# Substitutions in a nanobody against a DUF4258 domain-containing protein

The target was a DUF4258 domain-containing protein.

Target sequence: MIITKHAQKRLKERCGLNKKASERLAKLAYEHGIKHNETTGNLRKWVDSQYFYNETANNIRLYGDKAFIFSDYKLITVLQIPHNLVKYVKRRA

Starting nanobody, numbered sequentially rather than by an antibody scheme: QLQLVESGGGLVQAGGSMRLSCAASRNIRNYVVGWHRQAPGKQRELVAKIFGDMTLYADSVKGRFTISRDNTKNTVYLQMNSLKVEDTAVYYCAAFGFYEGKTYWGQGTQVTVSS

A model of the two together, with the target as the first chain:
């Protein structure tokens, strides 16, 4: 799993993760995260806006309270999901 | 495959108006559609894009250009007012599909603004 320098910085800042742990988390988010087509309502609208305003994003996954912004398999950045929307990020594998 | 065909370009005097159309070969409801332009010797730059009620404009065109969508015709428009010589470029329509994760491009239409 490829992680940009910017994404690694974000994961270190927000989660205290080193590079190996960041790569593992990115892989989990990619494999198990909630996809655009699995969202509805205001959460879907928020995800639409992330695609709209982030010109390099082509694959967004929601995992925990974070949105993982991918270009193909490369993690570009990580965003905090607005706290009032986190409760709608739920899927049972 | 999504096909995009631009039309409406041509020659116009500075201060004039022009409307570009981008016709899509199928429904574009789930696509971010936009206009980019490339002037000679310059890199291609975003002009405007639209998805649902969201629009975004380059600073250089705000207040002069308006992007709009007609979903019944699968067409996106760029209304260009108060045209300047600096707006001279080839204008390209582009569409990004969320589930496909890729961008489709049209062939471009020339806009030439003369003083």
């Amino acid at each position: 799993m490829i992680i940009t320098k910017h994404a690694q910085k974000r994961l270190k800042e927000r989660c205290g993760l080193n590079k190996k742990a960041s790569e593992r988390l990115a892989k989990l988010a990619y494999e198990h995260g909630i996809k655009h087509n699995e969202t509805t309502g205001n959460l879907r609208k928020w995800v639409d806006s992330q695609y709209f305003y982030n010109e390099t994003a082509n694959n967004i996954r929601l995992y925990g309270d974070k949105a993982f912004i991918f270009s193909d398999y490369k993690l570009i950045t990580v965003l905090q999901i607005p706290h009032n929307l986190v409760k709608y990020v739920k899927r049972r594998a | 495959q999504l096909q995009l065909v631009e039309s409406g370009g041509g020659l116009v005097q500075a201060g004039g108006s022009m409307r570009l159309s981008c016709a899509a070969s199928r429904n574009i409801r789930n696509y971010v559609v936009g206009w980019h332009r490339q002037a000679p010797g310059k890199q291609r730059e975003l002009v405007a894009k639209i998805f649902g009620d969201m629009t975004l404009y380059a600073d250089s065109v705000k207040g002069r250009f308006t992007i709009s969508r007609d979903n019944t015709k699968n067409t996106v428009y760029l209304q260009m007012n108060s045209l300047k010589v600096e707006d001279t470029a080839v204008y390209y329509c582009a569409a990004f599909g969320f589930y496909e994760g890729k961008t489709y491009w049209g062939q471009g239409t020339q806009v030439t603004v003369s003083s």

All structures and effects on binding here were computed, so they are plausible estimates rather than measurements.

## 1. F51H

With F51H, the binder's predicted affinity for the target rose. Phe51, in the binder's CDR2 loop, had rested against the target's Asp48 and Phe52. Histidine kept those contacts and added a hydrogen bond to Asp48. A flat ring with polar nitrogens probably suited this mixed acidic and aromatic patch better. The variant became the best design so far.

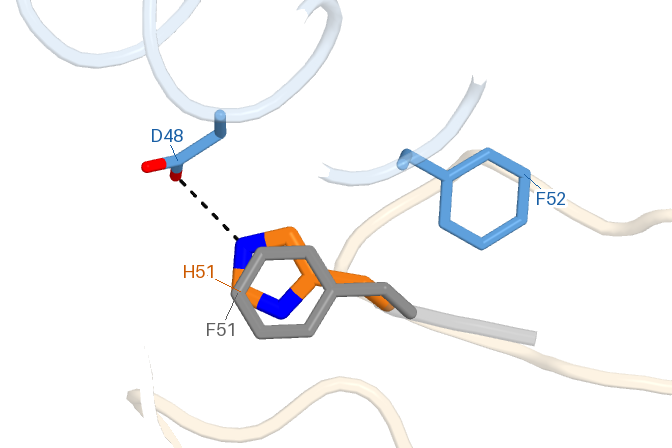
F51H beside target Asp48 and Phe52, with the old side chain gray, the new one orange and target residues blue. These views use one predicted model apiece and draw its polar contacts as dashes; some don't hold up in repeat predictions, and the text doesn't count them.

## 2. F96W+F98G

In predicted binding, F96W+F98G was severely impaired relative to the best design so far. In the binder's CDR3 loop, Phe96 had touched target Tyr51 and Asn58, while Phe98 met His36, Asp48 and Tyr51. The variant could not be placed reliably and was dropped. Crowding by tryptophan or a gap left by glycine could have been responsible.

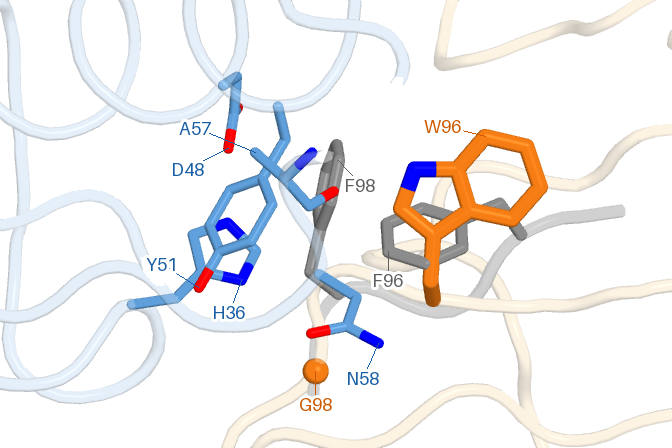
F96W+F98G with target His36, Asp48, Tyr51 and Asn58.

## 3. Y99P

Y99P was a predicted step back from the best design so far and was not kept. Tyr99 in CDR3 had leaned on target Asn37, whereas proline made no consistent contact. Proline also restricts the backbone, so it may have altered the loop's shape.

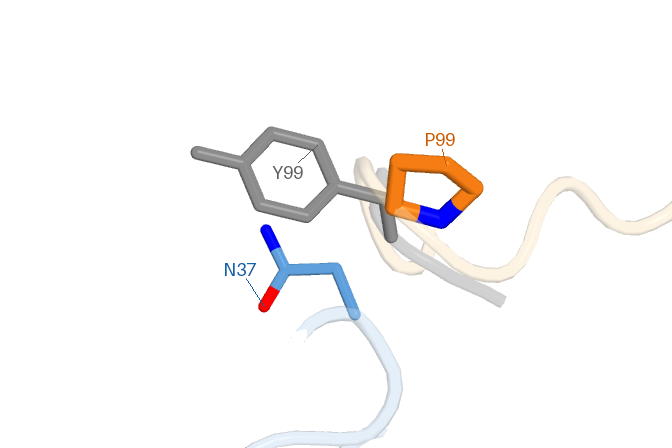
Y99P beside target Asn37.

## 4. M54F+F98S

With M54F+F98S, modelled engagement with the target faded sharply, and the pair was discarded. Met54 in CDR2 had lain across target Asp48, Ser49, Phe52 and Tyr53. No dependable arrangement emerged for the variant. A rigid ring may have fitted that helical surface poorly, or small, polar serine may have failed to replace binder Phe98 against target Tyr51.

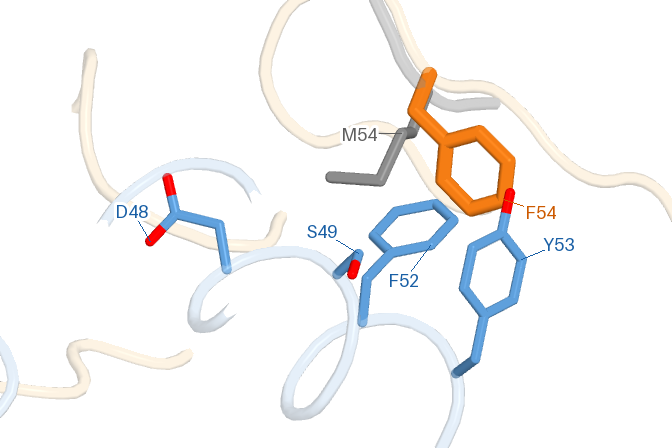
M54F laid onto the earlier design's pose, with target Asp48, Ser49, Phe52 and Tyr53.

## 5. K49S+L56F

When the binder carried K49S+L56F, its expected affinity fell steeply. In CDR2, Lys49 had lain against target Phe52 and hydrogen-bonded to its backbone, while Leu56 touched Phe52 and Tyr53. Serine was probably too short to make that bond, but the variant's placement was uncertain and phenylalanine may also have contributed. Neither substitution was kept.

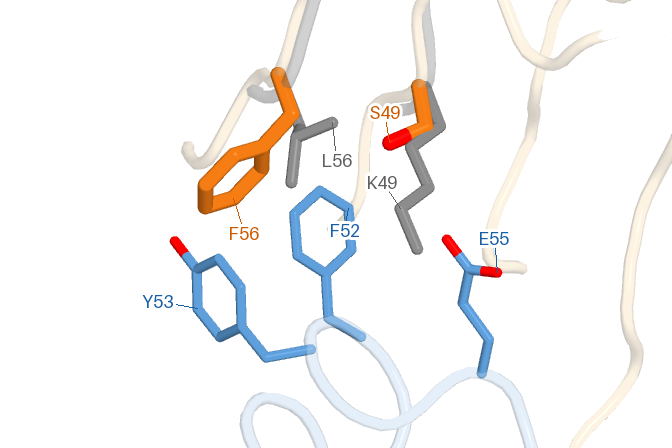
K49S+L56F overlaid on the earlier design's pose, with target Phe52, Tyr53 and Glu55.

## 6. F96Y+F98W

As for computed binding, F96Y+F98W was greatly impaired and was set aside. Binder Trp98 retained the contacts with target His36, Asp48 and Tyr51 and also reached Phe52. However, Tyr96 lost its hold on target Tyr51 and Asn58, and binder His51 lost its hydrogen bond to Asp48. A gain in contact at one position can thus accompany losses elsewhere.

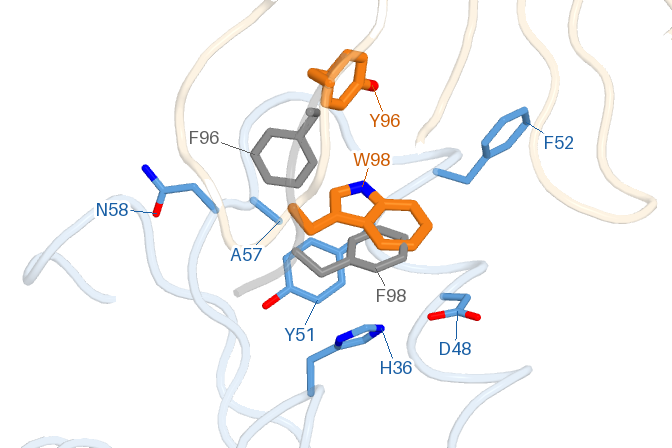
F96Y+F98W with target His36, Asp48, Tyr51, Phe52 and Asn58.

## 7. F98V

F98V marked a large predicted regression from the best design so far, so Phe98 stayed. Its ring had spanned target His36, Asp48 and Tyr51, whereas the valine variant found no convincing position. Valine is hydrophobic but short and branched near the backbone, suggesting that this site needed reach and shape as well as nonpolar character.

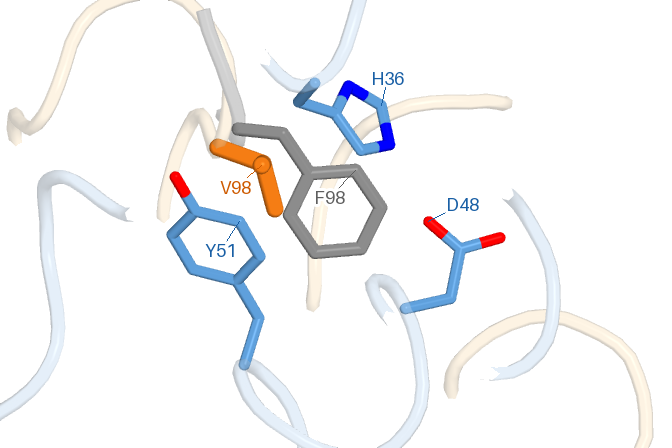
F98V with target His36, Asp48 and Tyr51.

## 8. F96Y

With F96Y alone, predicted engagement weakened, and the substitution was rejected. The contacts of binder position 96 with target Tyr51 and Asn58 again disappeared, as did binder His51's hydrogen bond, although binder Phe98 newly touched Phe52 and Tyr99 reached His36. The added hydroxyl may have shifted how the loop sat. The larger drop in trial 6 suggested that F98W had done further harm there.

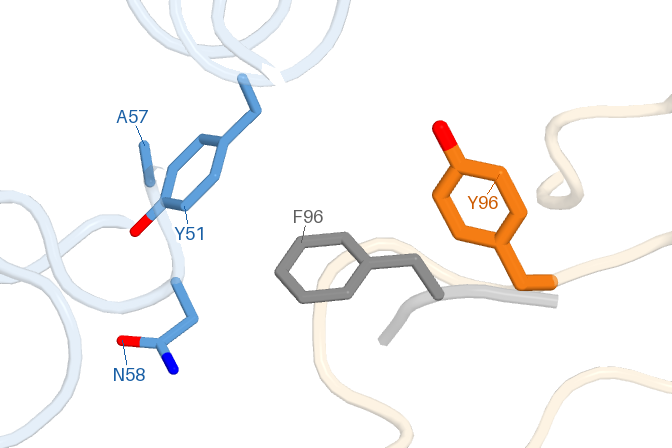
F96Y with target Tyr51, Ala57 and Asn58.

## 9. H51R

Once the binder carried H51R, its predicted affinity dropped far below that of the best design so far. His51 had hydrogen-bonded to target Asp48 and touched Phe52, but the arginine variant gave no trustworthy complex. Although a positive charge might seem to suit aspartate, the site apparently preferred a compact ring to a long, flexible chain. His51 stayed.

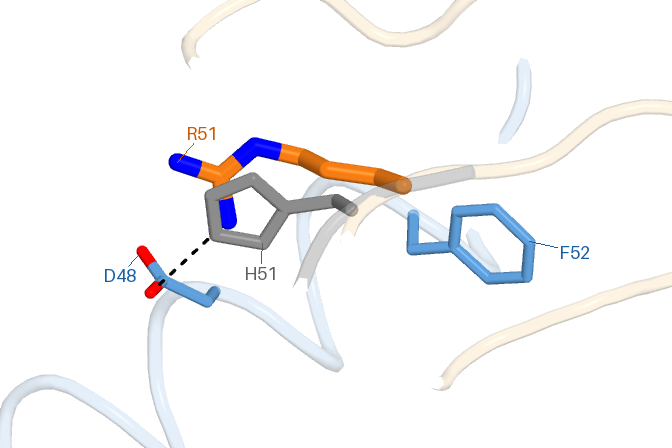
H51R beside target Asp48 and Phe52.

## 10. N30L+F98I

In modelled binding, N30L+F98I was heavily impaired and went no further. Asn30 in CDR1 had only grazed target His36, while binder Phe98 sat against His36, Asp48 and Tyr51. The new contacts could not be assigned reliably. Isoleucine branches like valine and may have shared its difficulty, though an effect of N30L could not be excluded.

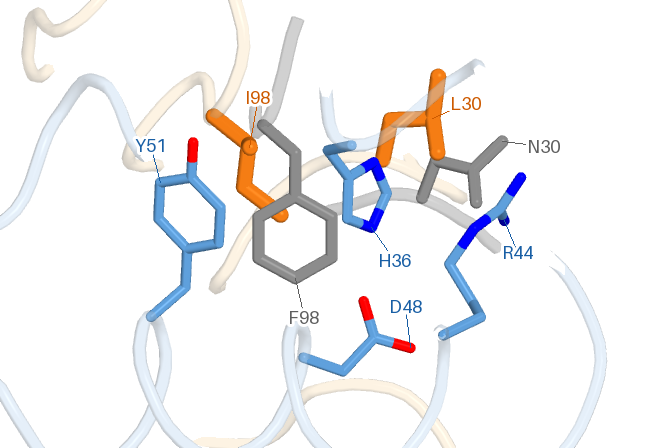
N30L+F98I with target His36, Arg44, Asp48 and Tyr51.

## 11. F98M+Y99H

F98M+Y99H was a predicted improvement, and both substitutions joined F51H in the best design so far. Binder Met98 preserved the contacts with target His36, Asp48 and Tyr51, perhaps because its unbranched chain could follow the same surface as phenylalanine. Binder His99 still touched Asn37 and now also met His36, forming a hydrogen bond with it. Neither substitution was tried alone, so the gain belonged to the pair.

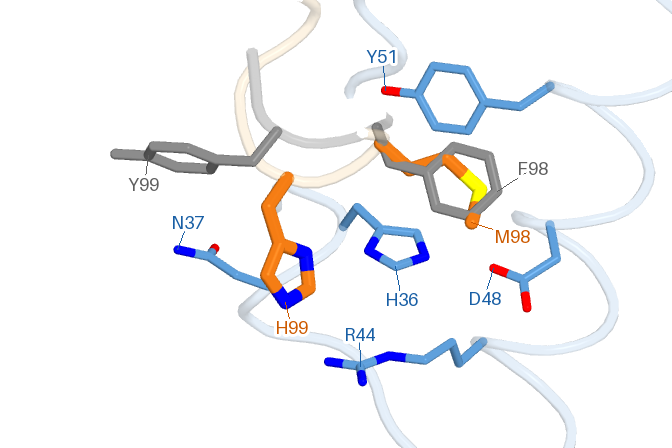
F98M+Y99H with target His36, Asn37, Asp48 and Tyr51.

## 12. M54L

The M54L variant's predicted engagement remained about level with the new best design so far. In CDR2, leucine kept methionine's contacts with target Ser49, Phe52 and Tyr53 but no longer reached Asp48, suggesting that this particular contact mattered little. Met54 was retained.

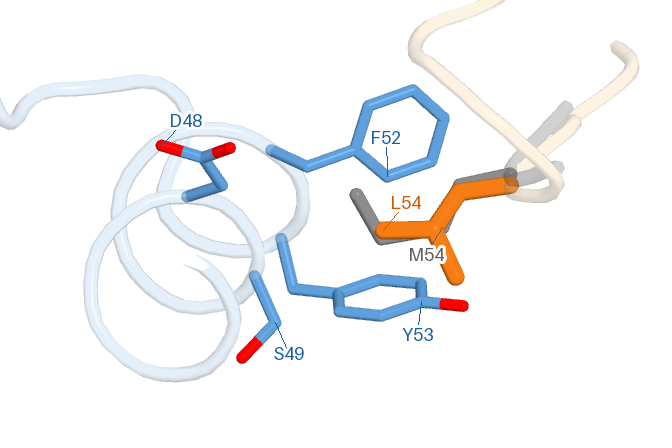
M54L with target Asp48, Ser49, Phe52 and Tyr53.

## 13. I50P

With I50P in the binder, expected affinity plunged, and the substitution was dropped. Ile50 in CDR2 had only brushed target Phe52, so direct contact hardly explained why the variant lacked a reliable fit. Proline, which has no backbone amide hydrogen, may have distorted the segment carrying binder Lys49 and His51.

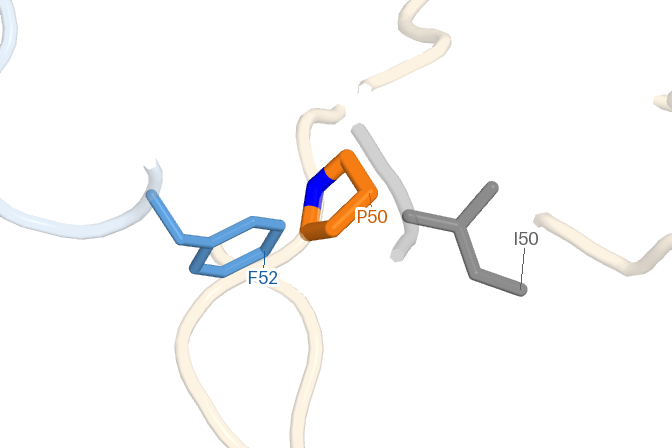
I50P laid onto the earlier design's pose, beside target Phe52.

## 14. M54R+F96L

In computed binding, M54R+F96L was essentially unchanged, and it was not adopted. Binder Arg54 kept contact with target Ser49, Phe52 and Tyr53 but not Asp48, while Leu96 kept Asn58 but not Tyr51. Binder His51's hydrogen bond also vanished. The contacts did not explain why these losses cost so little.

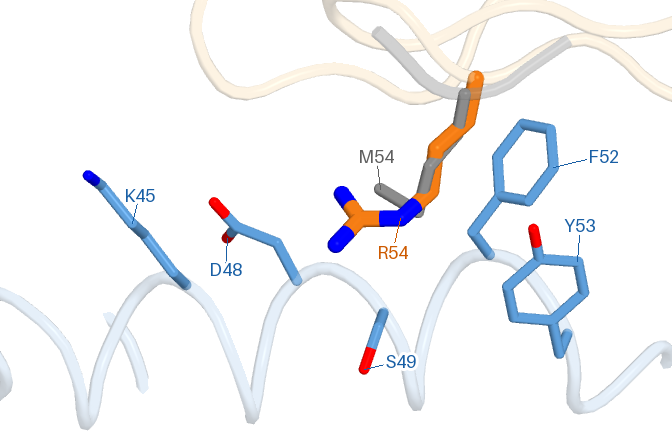
M54R with target Lys45, Asp48, Ser49, Phe52 and Tyr53.

## 15. K49Y+L56N

K49Y+L56N was a major predicted setback from the best design so far and was discarded. Binder Lys49 and Leu56 had both pressed on target Phe52, and without them no credible complex emerged. Tyrosine may have been unable to reproduce lysine's bond to the target backbone, and polar asparagine may have suited the rings of Phe52 and Tyr53 poorly.

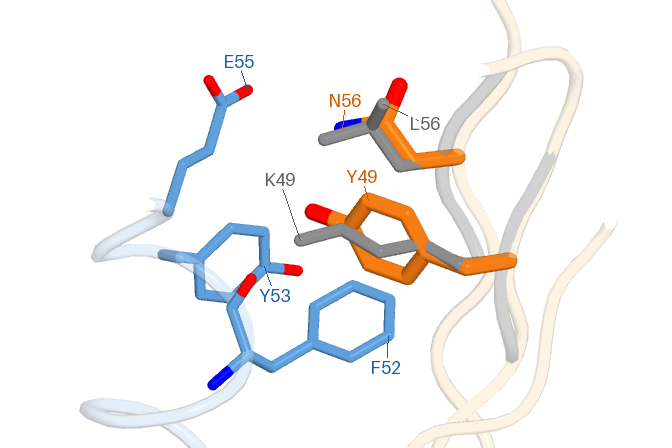
K49Y+L56N overlaid on the earlier design's pose, with target Phe52, Tyr53 and Glu55.

## 16. F96L+M98N

The F96L+M98N variant's modelled engagement fell away sharply, and it was not kept. Binder Phe96 and Met98 had both touched target Tyr51, but their replacements could not be positioned with confidence. Since Leu96 had been tolerated in trial 14, the short, polar Asn98 was the likelier cause, although the pairing left this unproven.

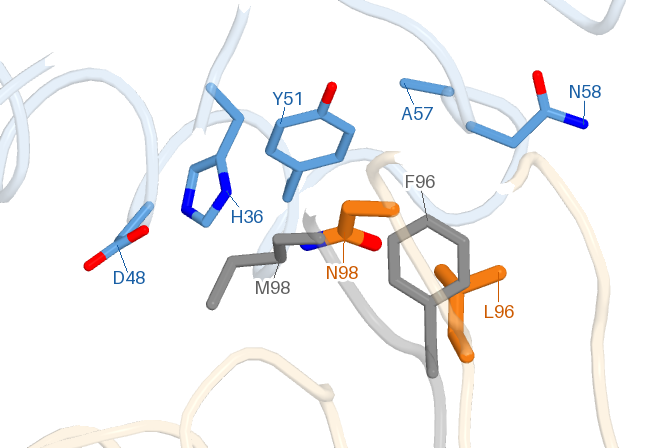
F96L+M98N with target His36, Asp48, Tyr51 and Asn58.

## 17. M98H

When the binder carried M98H, its predicted affinity fell greatly. Histidine still touched target His36 and Tyr51 but not Asp48. Elsewhere, binder His51 lost its hydrogen bond, and Phe96 parted from target Tyr51 and Asn58. A polar ring here seemed to unsettle neighbouring contacts, and Met98 stayed.

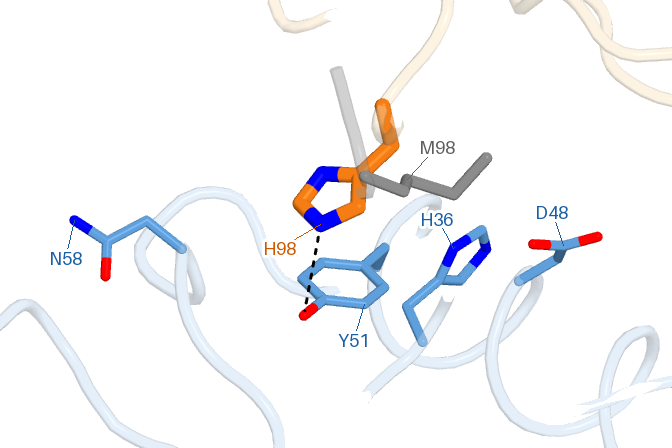
M98H with target His36, Asp48, Tyr51 and Asn58.

## 18. L56Y

In predicted binding, L56Y was about unchanged. Leu56 in CDR2 had touched target Phe52 and Tyr53, whereas tyrosine met only Phe52. Covering Phe52 may therefore have been this position's main contribution. Leu56 was retained.

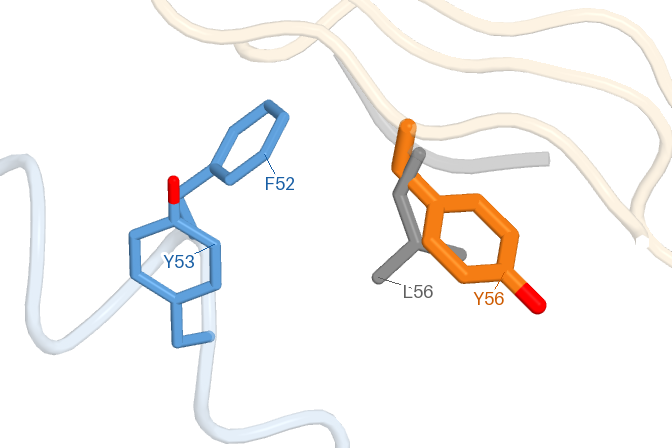
L56Y beside target Phe52 and Tyr53.

## The final design and what the target wants

The best design overall carried F51H+F98M+Y99H. Its predicted binding was far better than the starting nanobody's, with moderate confidence in the modelled interface.

Final sequence: QLQLVESGGGLVQAGGSMRLSCAASRNIRNYVVGWHRQAPGKQRELVAKIHGDMTLYADSVKGRFTISRDNTKNTVYLQMNSLKVEDTAVYYCAAFGMHEGKTYWGQGTQVTVSS

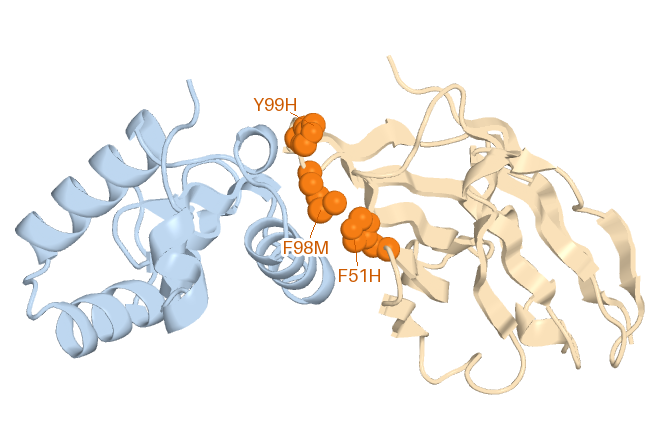
The whole final complex, with the target pale blue, the binder pale orange and the F51H+F98M+Y99H side chains as orange spheres.

The predictions favored a binder that surrounded the target's helical Phe52, here using Val32, Lys49, His51, Met54 and Leu56. At binder position 51, they preferred a compact ring able to hydrogen-bond to target Asp48, although one variant lost that bond without clear cost. Lys49 appeared worth keeping for its reach to the target backbone, but it was only changed in pairs. Positions 54 and 56 were more permissive, accepting leucine and tyrosine respectively.

In CDR3, the predictions favored methionine or phenylalanine at 98, nonpolar side chains long enough to span target His36, Asp48 and Tyr51. The best combination placed Met98 beside His99, which reached target His36 and Asn37. Position 96 suited phenylalanine against target Tyr51 and Asn58, with leucine tolerated alongside M54R.

The predictions argued against proline at binder positions 50 and 99, arginine at 51 and tyrosine at 96. At 98, valine and histidine each fared badly alone, and paired substitutions cast similar doubt on other small, branched, polar or very bulky side chains.